# Mutations in a minibinder against a Sphingomonas VapC toxin

The target was a type II toxin-antitoxin system VapC family toxin from Sphingomonas.

Target sequence: MIIVDTSIVGPFVLPDEAATLPPEVVNRVFDSSLIVPHHWRLEVANMLRTAVRRDRITIGQRETILRRLASLEVIVDWLGQDQVWTTVLALSDRFELTPYDAAYLELAQRHDGALATLDHRLAAAAAHLSISLVVLES

Starting binder sequence: SDDDDDEDVEEKIKKLKKKMKYIAENYKFQRKFFAEELEEEEEDEEDEEEKENTKELIEMLDEVYEELKKEYEKELEKLKKQ

Predicted starting complex, target first:
């Protein structure tokens, strides 16, 4: 299983970001079962709303992107809700991440999964916890 | 110092060619992602606005790729002249 954050989603679906993903990441994401925390959908919605506001895409194009994302096999984890005020918050404090970002670490640990992210701070925290990273960025 | 300069240029060419291949592979994959959506919309006889939105996304992707390809080809030619 691969845990994906929103930094991976943009280059998948926004034409002006397509060049930023390593090919190995693209292949693994499409060949794998994806799992996300429940707030991931709100983060994606906010990313797309911002893209419309900045005239990078239209509202109609956003609807196409959302339909295509919905066709992916993305599992939304509901168990992580019970960990937000305990494990997630502790990881947030330890690595100076928002609880939103720290939730990806908790999810990866609980599922013994690999994390796909372009966020350097989140990747560094994952590496410190010995969480496997999908992105081959050095 | 002369060896460093020669290796620096040749290494830059290598990195640039790898980056060009990387961008081409990403473009093919992203294009397929939306092309499959367009095929489904045509098969289901969706309205013209929905199909046009998908075609516009593909066109934007094509334009971004062509600009990057031209930019990197230009940079590659510059390096080869050094």
């Amino acid at each position: 299983m691969i845990i994906v954050d929103t930094s991976i989603v943009g280059p998948f679906v926004l034409p002006d970001e397509a060049a930023t993903l390593p090919p190995e990441v693209v292949n693994r994401v499409f060949d794998s079962s994806l799992i996300v925390p429940h707030h991931w959908r709100l983060e994606v919605a906010n990313m797309l709303r911002t893209a419309v506001r900045r005239d990078r895409i239209t509202i109609g194009q956003r609807e196409t992107i959302l339909r295509r994302l919905a066709s992916l096999e993305v599992i939304v984890d509901w168990l992580g809700q019970d960990q937000v005020w305990t494990t997630v918050l502790a990881l947030s404090d330890r690595f100076e991440l928002t609880p939103y970002d720290a939730a990806y670490l908790e999810l990866a640990q609980r599922h013994d999964g690999a994390l796909a992210t372009l966020d350097h701070r989140l990747a560094a925290a994952a590496a410190h916890l010995s969480i496997s990273l999908v992105v081959l960025e050095s | 110092s002369d060896d460093d300069d020669d290796e620096d240029v040749e290494e830059k060419i290598k990195k640039l060619k790898k980056k060009m291949k990387y961008i081409a592979e990403n473009y093919k994959f992203q294009r397929k992602f939306f092309a499959e959506e367009l095929e489904e919309e045509e098969e289901d006889e969706e309205d013209e606005e929905e199909k046009e939105n998908t075609k516009e996304l593909i066109e934007m992707l094509d334009e971004v790729y062509e600009e990057l390809k031209k930019e990197y080809e230009k940079e590659l030619e510059k390096l080869k002249k050094q």

Every structure and binding outcome here was computed, and none was measured.

1. F33T/E36D/L57F was far less likely to bind, by the model, than the starting design, which served as the first reference. In the binder's first helix, F33 had packed against target R68 and L72, and E36 had formed a salt bridge with R68. In its second helix, L57 had nestled among target P15, Q61, T64 and I65. The variant could not be placed reliably, and no single mutation could be blamed.

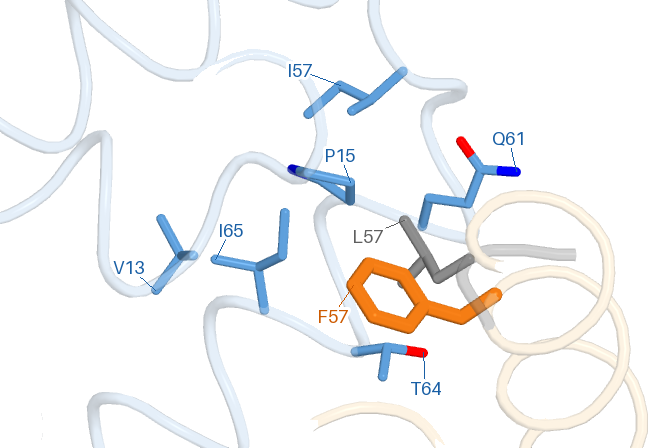
L57F near target P15, Q61, T64 and I65, with the old side chain gray, the new one orange and target residues blue. Each close-up shows one of several predicted models, with close polar atoms joined by dashes; some don't hold up in repeat predictions, and the text doesn't count them.

2. E37I, in the first helix, was strongly disfavored by the calculation. The glutamate had paired with target R67 and rested against R68, whereas the variant had no dependable binding mode. A branched hydrocarbon probably made a poor substitute for negative charge beside these arginines.

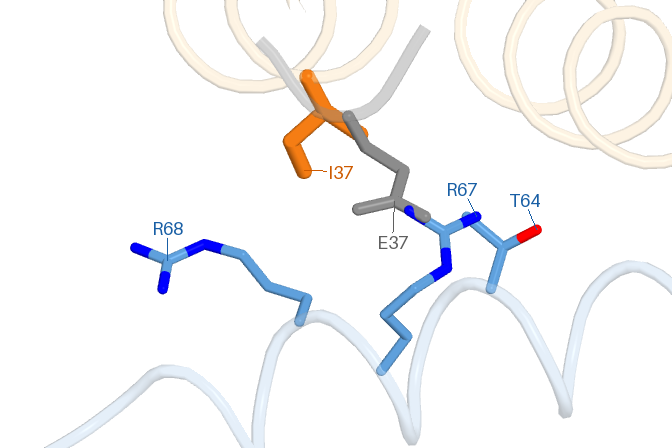
E37I beside target T64, R67 and R68.

3. With F34R/E41W/V64L, the modelled interaction got much weaker. In the first helix, F34 had lain against target V13 and I65, and E41 had paired with target R67. Second-helix V64 had only grazed target P15 and D16. The new pose was uncertain, but putting charge into a hydrophobic patch and removing a salt bridge were both plausible costs.

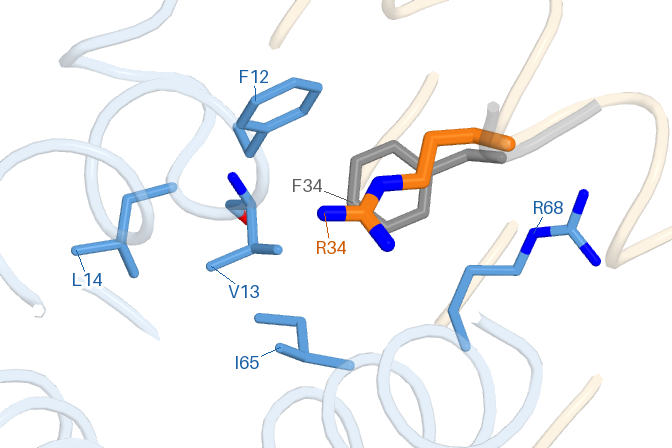
F34R, laid onto the earlier design's pose, near target V13, I65 and R68.

4. F29M/M60L was expected to be a much weaker binder. First-helix F29 had met a hydrophobic cluster of target F12, V26 and F30, while second-helix M60 had covered target P15. No trustworthy pose emerged. Both replacements were nonpolar, suggesting that shape mattered at one or both positions.

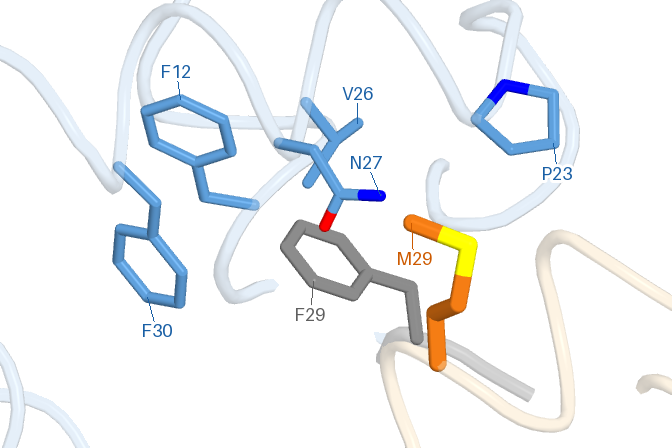
F29M among target F12, P23, V26 and F30.

5. E37M made binding far less likely, by the model. The charge that paired with target R67 was gone, and the binder's placement was again unresolved. Flexible methionine fared poorly just as isoleucine had, pointing to the missing carboxylate more than to branching.

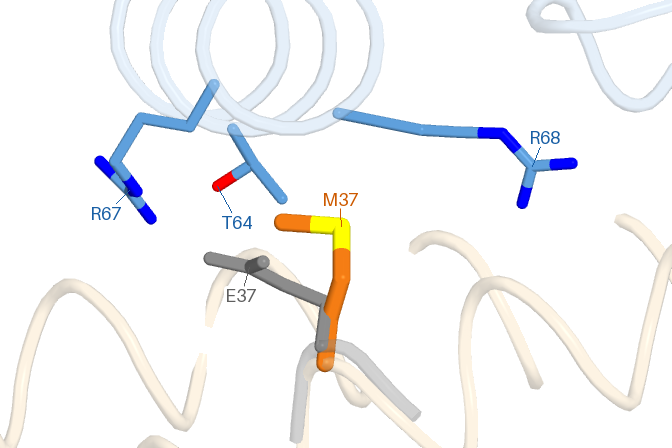
E37M beside target T64, R67 and R68.

6. The calculation heavily disfavored E41Q/N53K/E56D. In the reference, E41 formed a salt bridge with target R67, while second-helix N53 lay against target G60 and Q61, and E56 hydrogen-bonded to that glutamine. The variant's contacts could not be read with confidence. Removing an acid and adding a lysine may have been costly near the target's arginines, as may shortening residue 56.

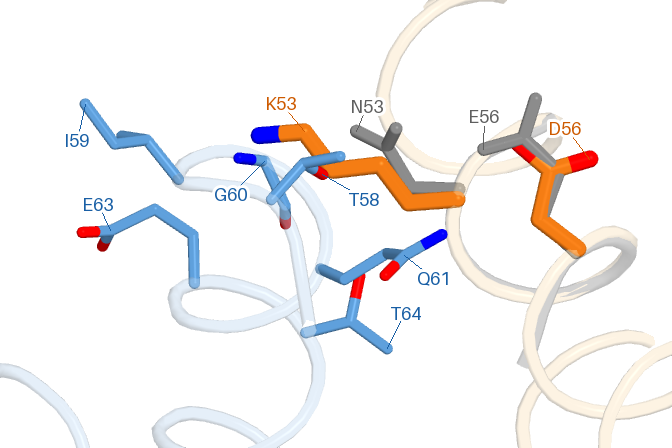
N53K/E56D, overlaid on the earlier design's pose, near target G60, Q61 and T64.

7. F33K/T54I/L68F made the modelled interface deteriorate sharply. F33 had packed against target R68 and L72. On the second helix, T54 had touched target T64, and L68 had skimmed target A19. With no reliable pose, repulsion between the new lysine and target R68 remained only one possible cause.

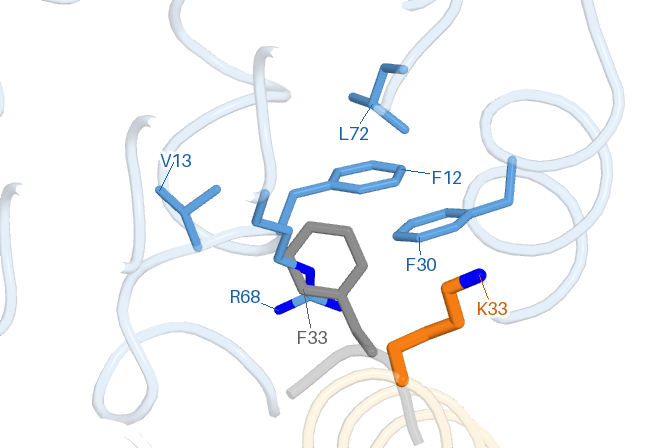
F33K near target F12, V13, R68 and L72.

8. Q30K/F33M was strongly favored by the calculation and became the reference. First-helix Q30 had hydrogen-bonded to the backbone of target P11. K30 kept that bond and also reached the backbone of target L14 and E17, plausibly because its long side chain brought an ammonium group to exposed carbonyls. M33 packed against target V13 and R68, where F33 had met R68 and L72. Binder K19 and Y22 also gained contact with target T20, and binder E25 with target P23. The two mutations' contributions were not separated.

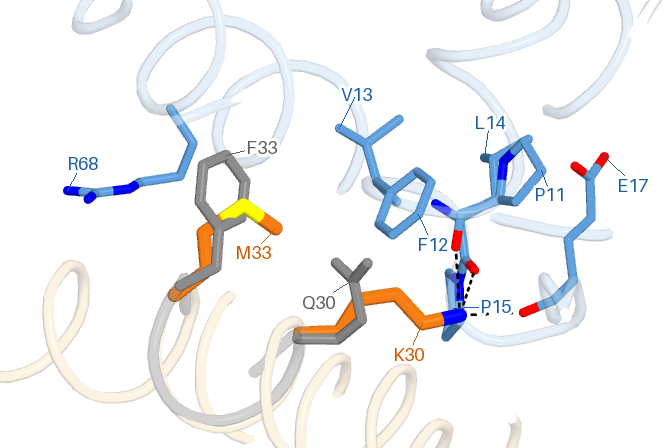
Q30K/F33M with target P11, V13, L14, E17 and R68.

9. With V64T, the modelled interaction got stronger, and the mutation was carried forward. Threonine kept valine's contact with target D16 and added a hydrogen bond to the backbone of target P15. A hydroxyl on a similarly sized side chain apparently suited this loop. Elsewhere, binder N26 shifted its hydrogen bond from the backbone of target P11 to that of L21.

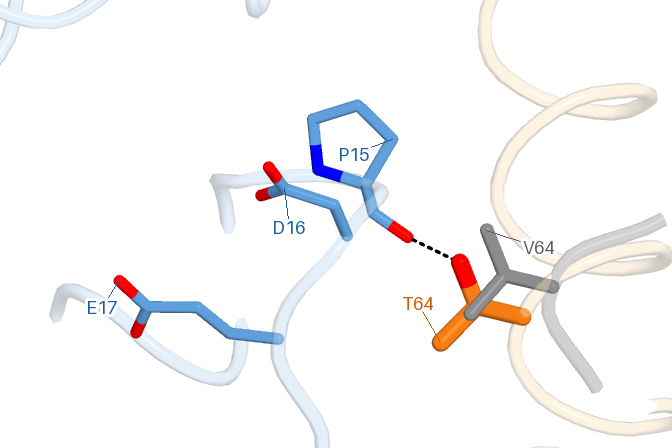
V64T beside target P15, D16 and E17.

10. L57K/L68V was far less likely to bind than the reference, by the model. L57 had been seated among target P15, Q61, T64 and I65, while L68 scarcely reached target A18. The variant found no convincing pose. Charging the well-packed position seemed the likelier cause, although it was not tested alone.

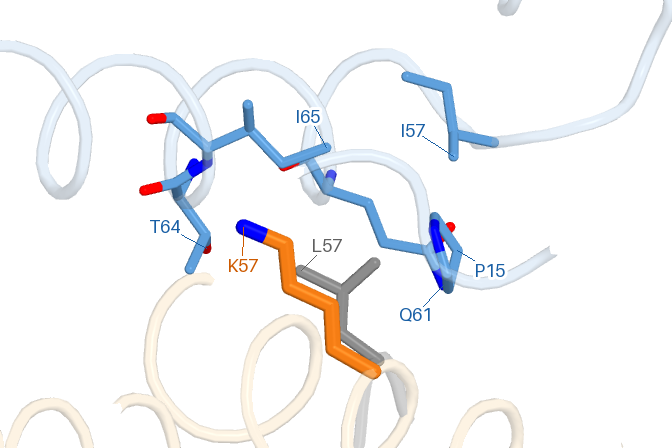
L57K, laid onto the earlier design's pose, among target P15, Q61, T64 and I65.

11. E46G left the modelled interaction essentially unchanged and was not kept. Neither residue made lasting contact with the target from this loop between the binder's helices, which probably explained the tolerance.

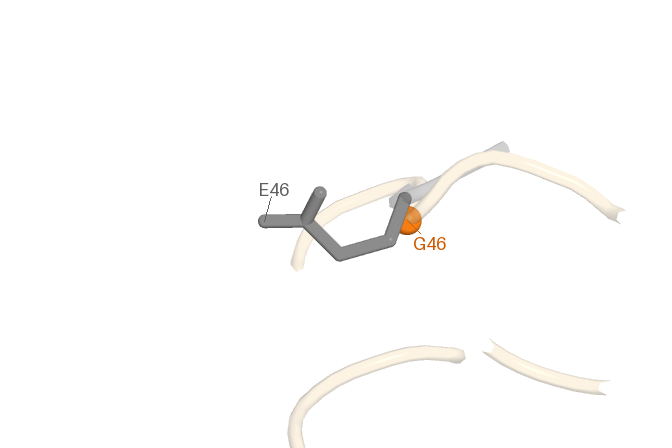
E46G, with no target residue near enough to be drawn.

12. E56Q was expected to be a weaker binder. Glutamine hydrogen-bonded to target Q61 just as glutamate had, so the contacts did not explain the decline. The negative charge may have contributed at longer range.

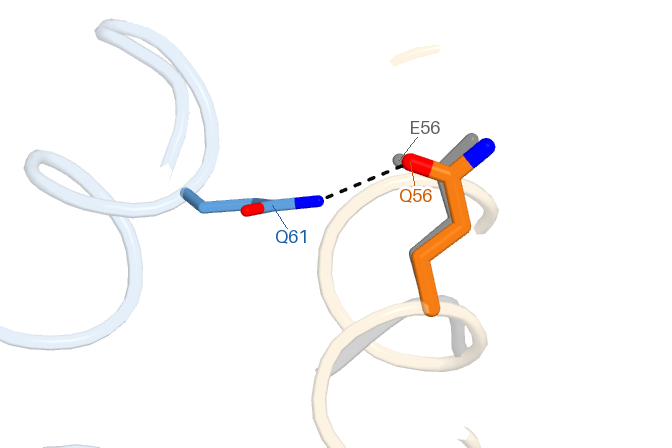
E56Q beside target Q61.

13. Under E25K/N53A, the modelled interface deteriorated greatly. First-helix residue 25 still touched target P23, and residue 53 still met target G60 and Q61. Binder N26 stopped packing against target L21, although other contacts appeared, including a hydrogen bond from binder T54 to target T64. These shifts did not clearly account for so large a loss.

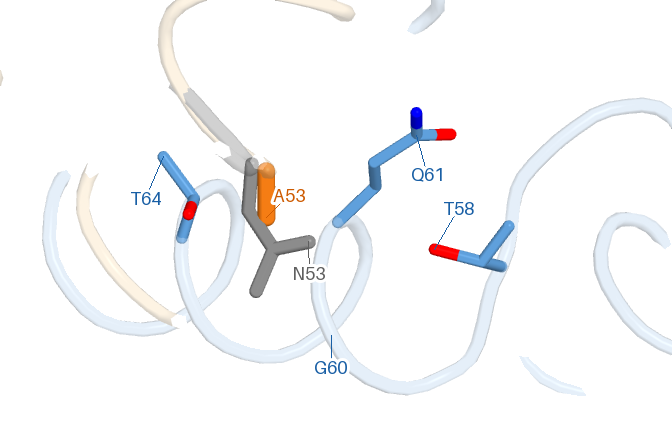
N53A near target T58, G60, Q61 and T64.

14. D8T/I23L/K81A was more likely to bind, by the model, and became the reference. First-helix L23 packed against target T20 as isoleucine had, and binder N26 gained packing there too. Residue 8, in the N-terminal loop, and residue 81, at the end of the second helix, had no persistent target contact before or after. A better local fit was possible, but no mutation could be credited alone.

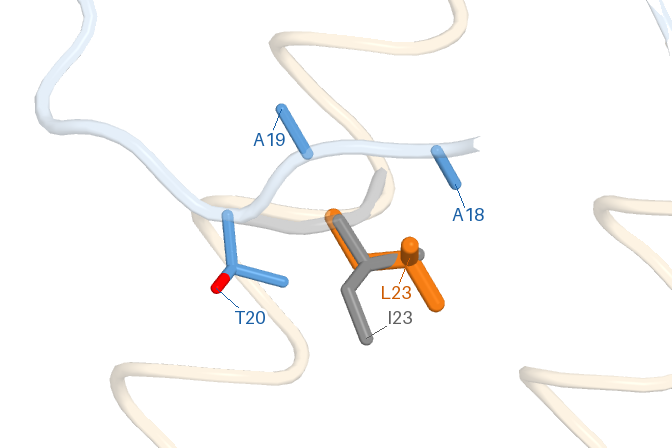
I23L beside target A18, A19 and T20.

15. E42L/E50A/N53A was strongly disfavored by the calculation. First-helix residue 42 stayed off the interface, second-helix residue 50 still brushed target T64 and R67, and residue 53 still met target G60 and Q61. Despite some gains elsewhere, binder K19 and Y22 lost contact with target T20, and Y22 also with target L21. Sharing N53A with variant 13 cast suspicion on that mutation, but both variants also removed negative charge.

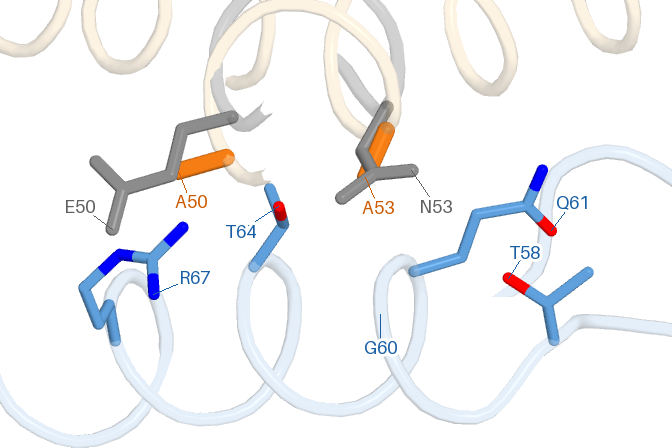
E50A/N53A near target G60, Q61, T64 and R67.

16. M60Y made the modelled interaction much weaker. Tyrosine retained methionine's packing against target P15, reached target D16 and hydrogen-bonded to the backbone of target R56. The added contacts did not explain the result, though the rigid ring may have fitted less comfortably than a flexible chain.

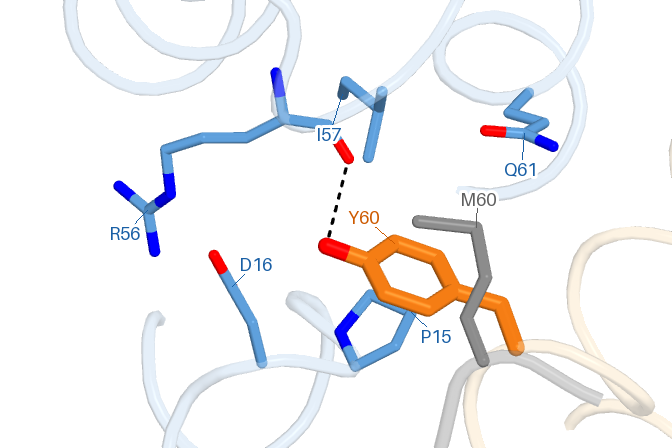
M60Y among target P15, D16, R56 and I57.

17. K30G was expected to be a far weaker binder. Lysine's hydrogen bonds to the backbone of target P11, L14 and E17 vanished, along with its packing against target F12. This supported an anchoring role for K30, although glycine may also have destabilized the helix.

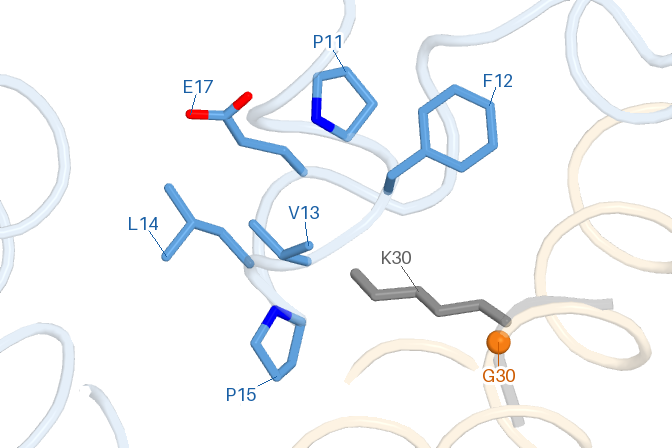
K30G with target P11, F12, L14 and E17.

The best design overall was variant 14, which carried D8T/I23L/Q30K/F33M/V64T/K81A and was far more likely to bind than the start, by the model.

Final binder sequence: SDDDDDETVEEKIKKLKKKMKYLAENYKFKRKMFAEELEEEEEDEEDEEEKENTKELIEMLDETYEELKKEYEKELEKLKAQ

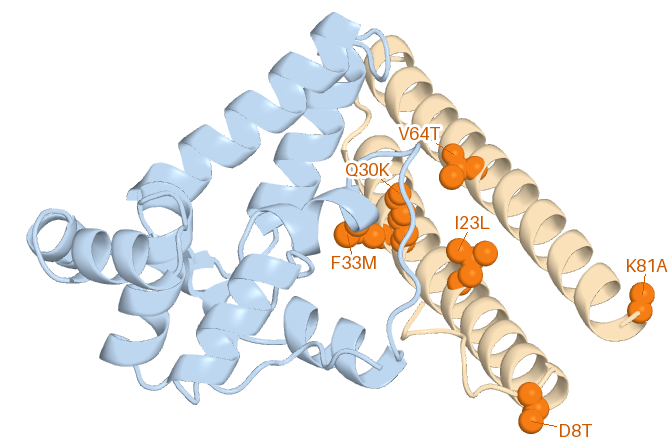
The final complex, with the target pale blue, the binder pale orange and side chains that differ from the start as orange spheres.

The predictions favored a binder that hydrogen-bonded to the target's backbone from P11 to L21, using lysine at binder position 30 and threonine at 64, alongside the unvaried N26. They also favored hydrophobic packing by binder F29 against target F12, V26 and F30, by F34 against target V13 and I65, and by L57 and M60 around target P15. Of those hydrophobic positions, only 60 was mutated alone. Glutamate was preferred at binder position 37, facing target R67 and R68 with support from E40 and E41, and at 56, facing target Q61. Binder L23, M33 and N53 belonged to the favored combination, on evidence from grouped mutations only.

The predictions disfavored removing the charge at binder position 37 or 56, glycine at 30 and tyrosine at 60. Less directly, they argued against positive charge at 33, 34 or 57 and against replacing N53.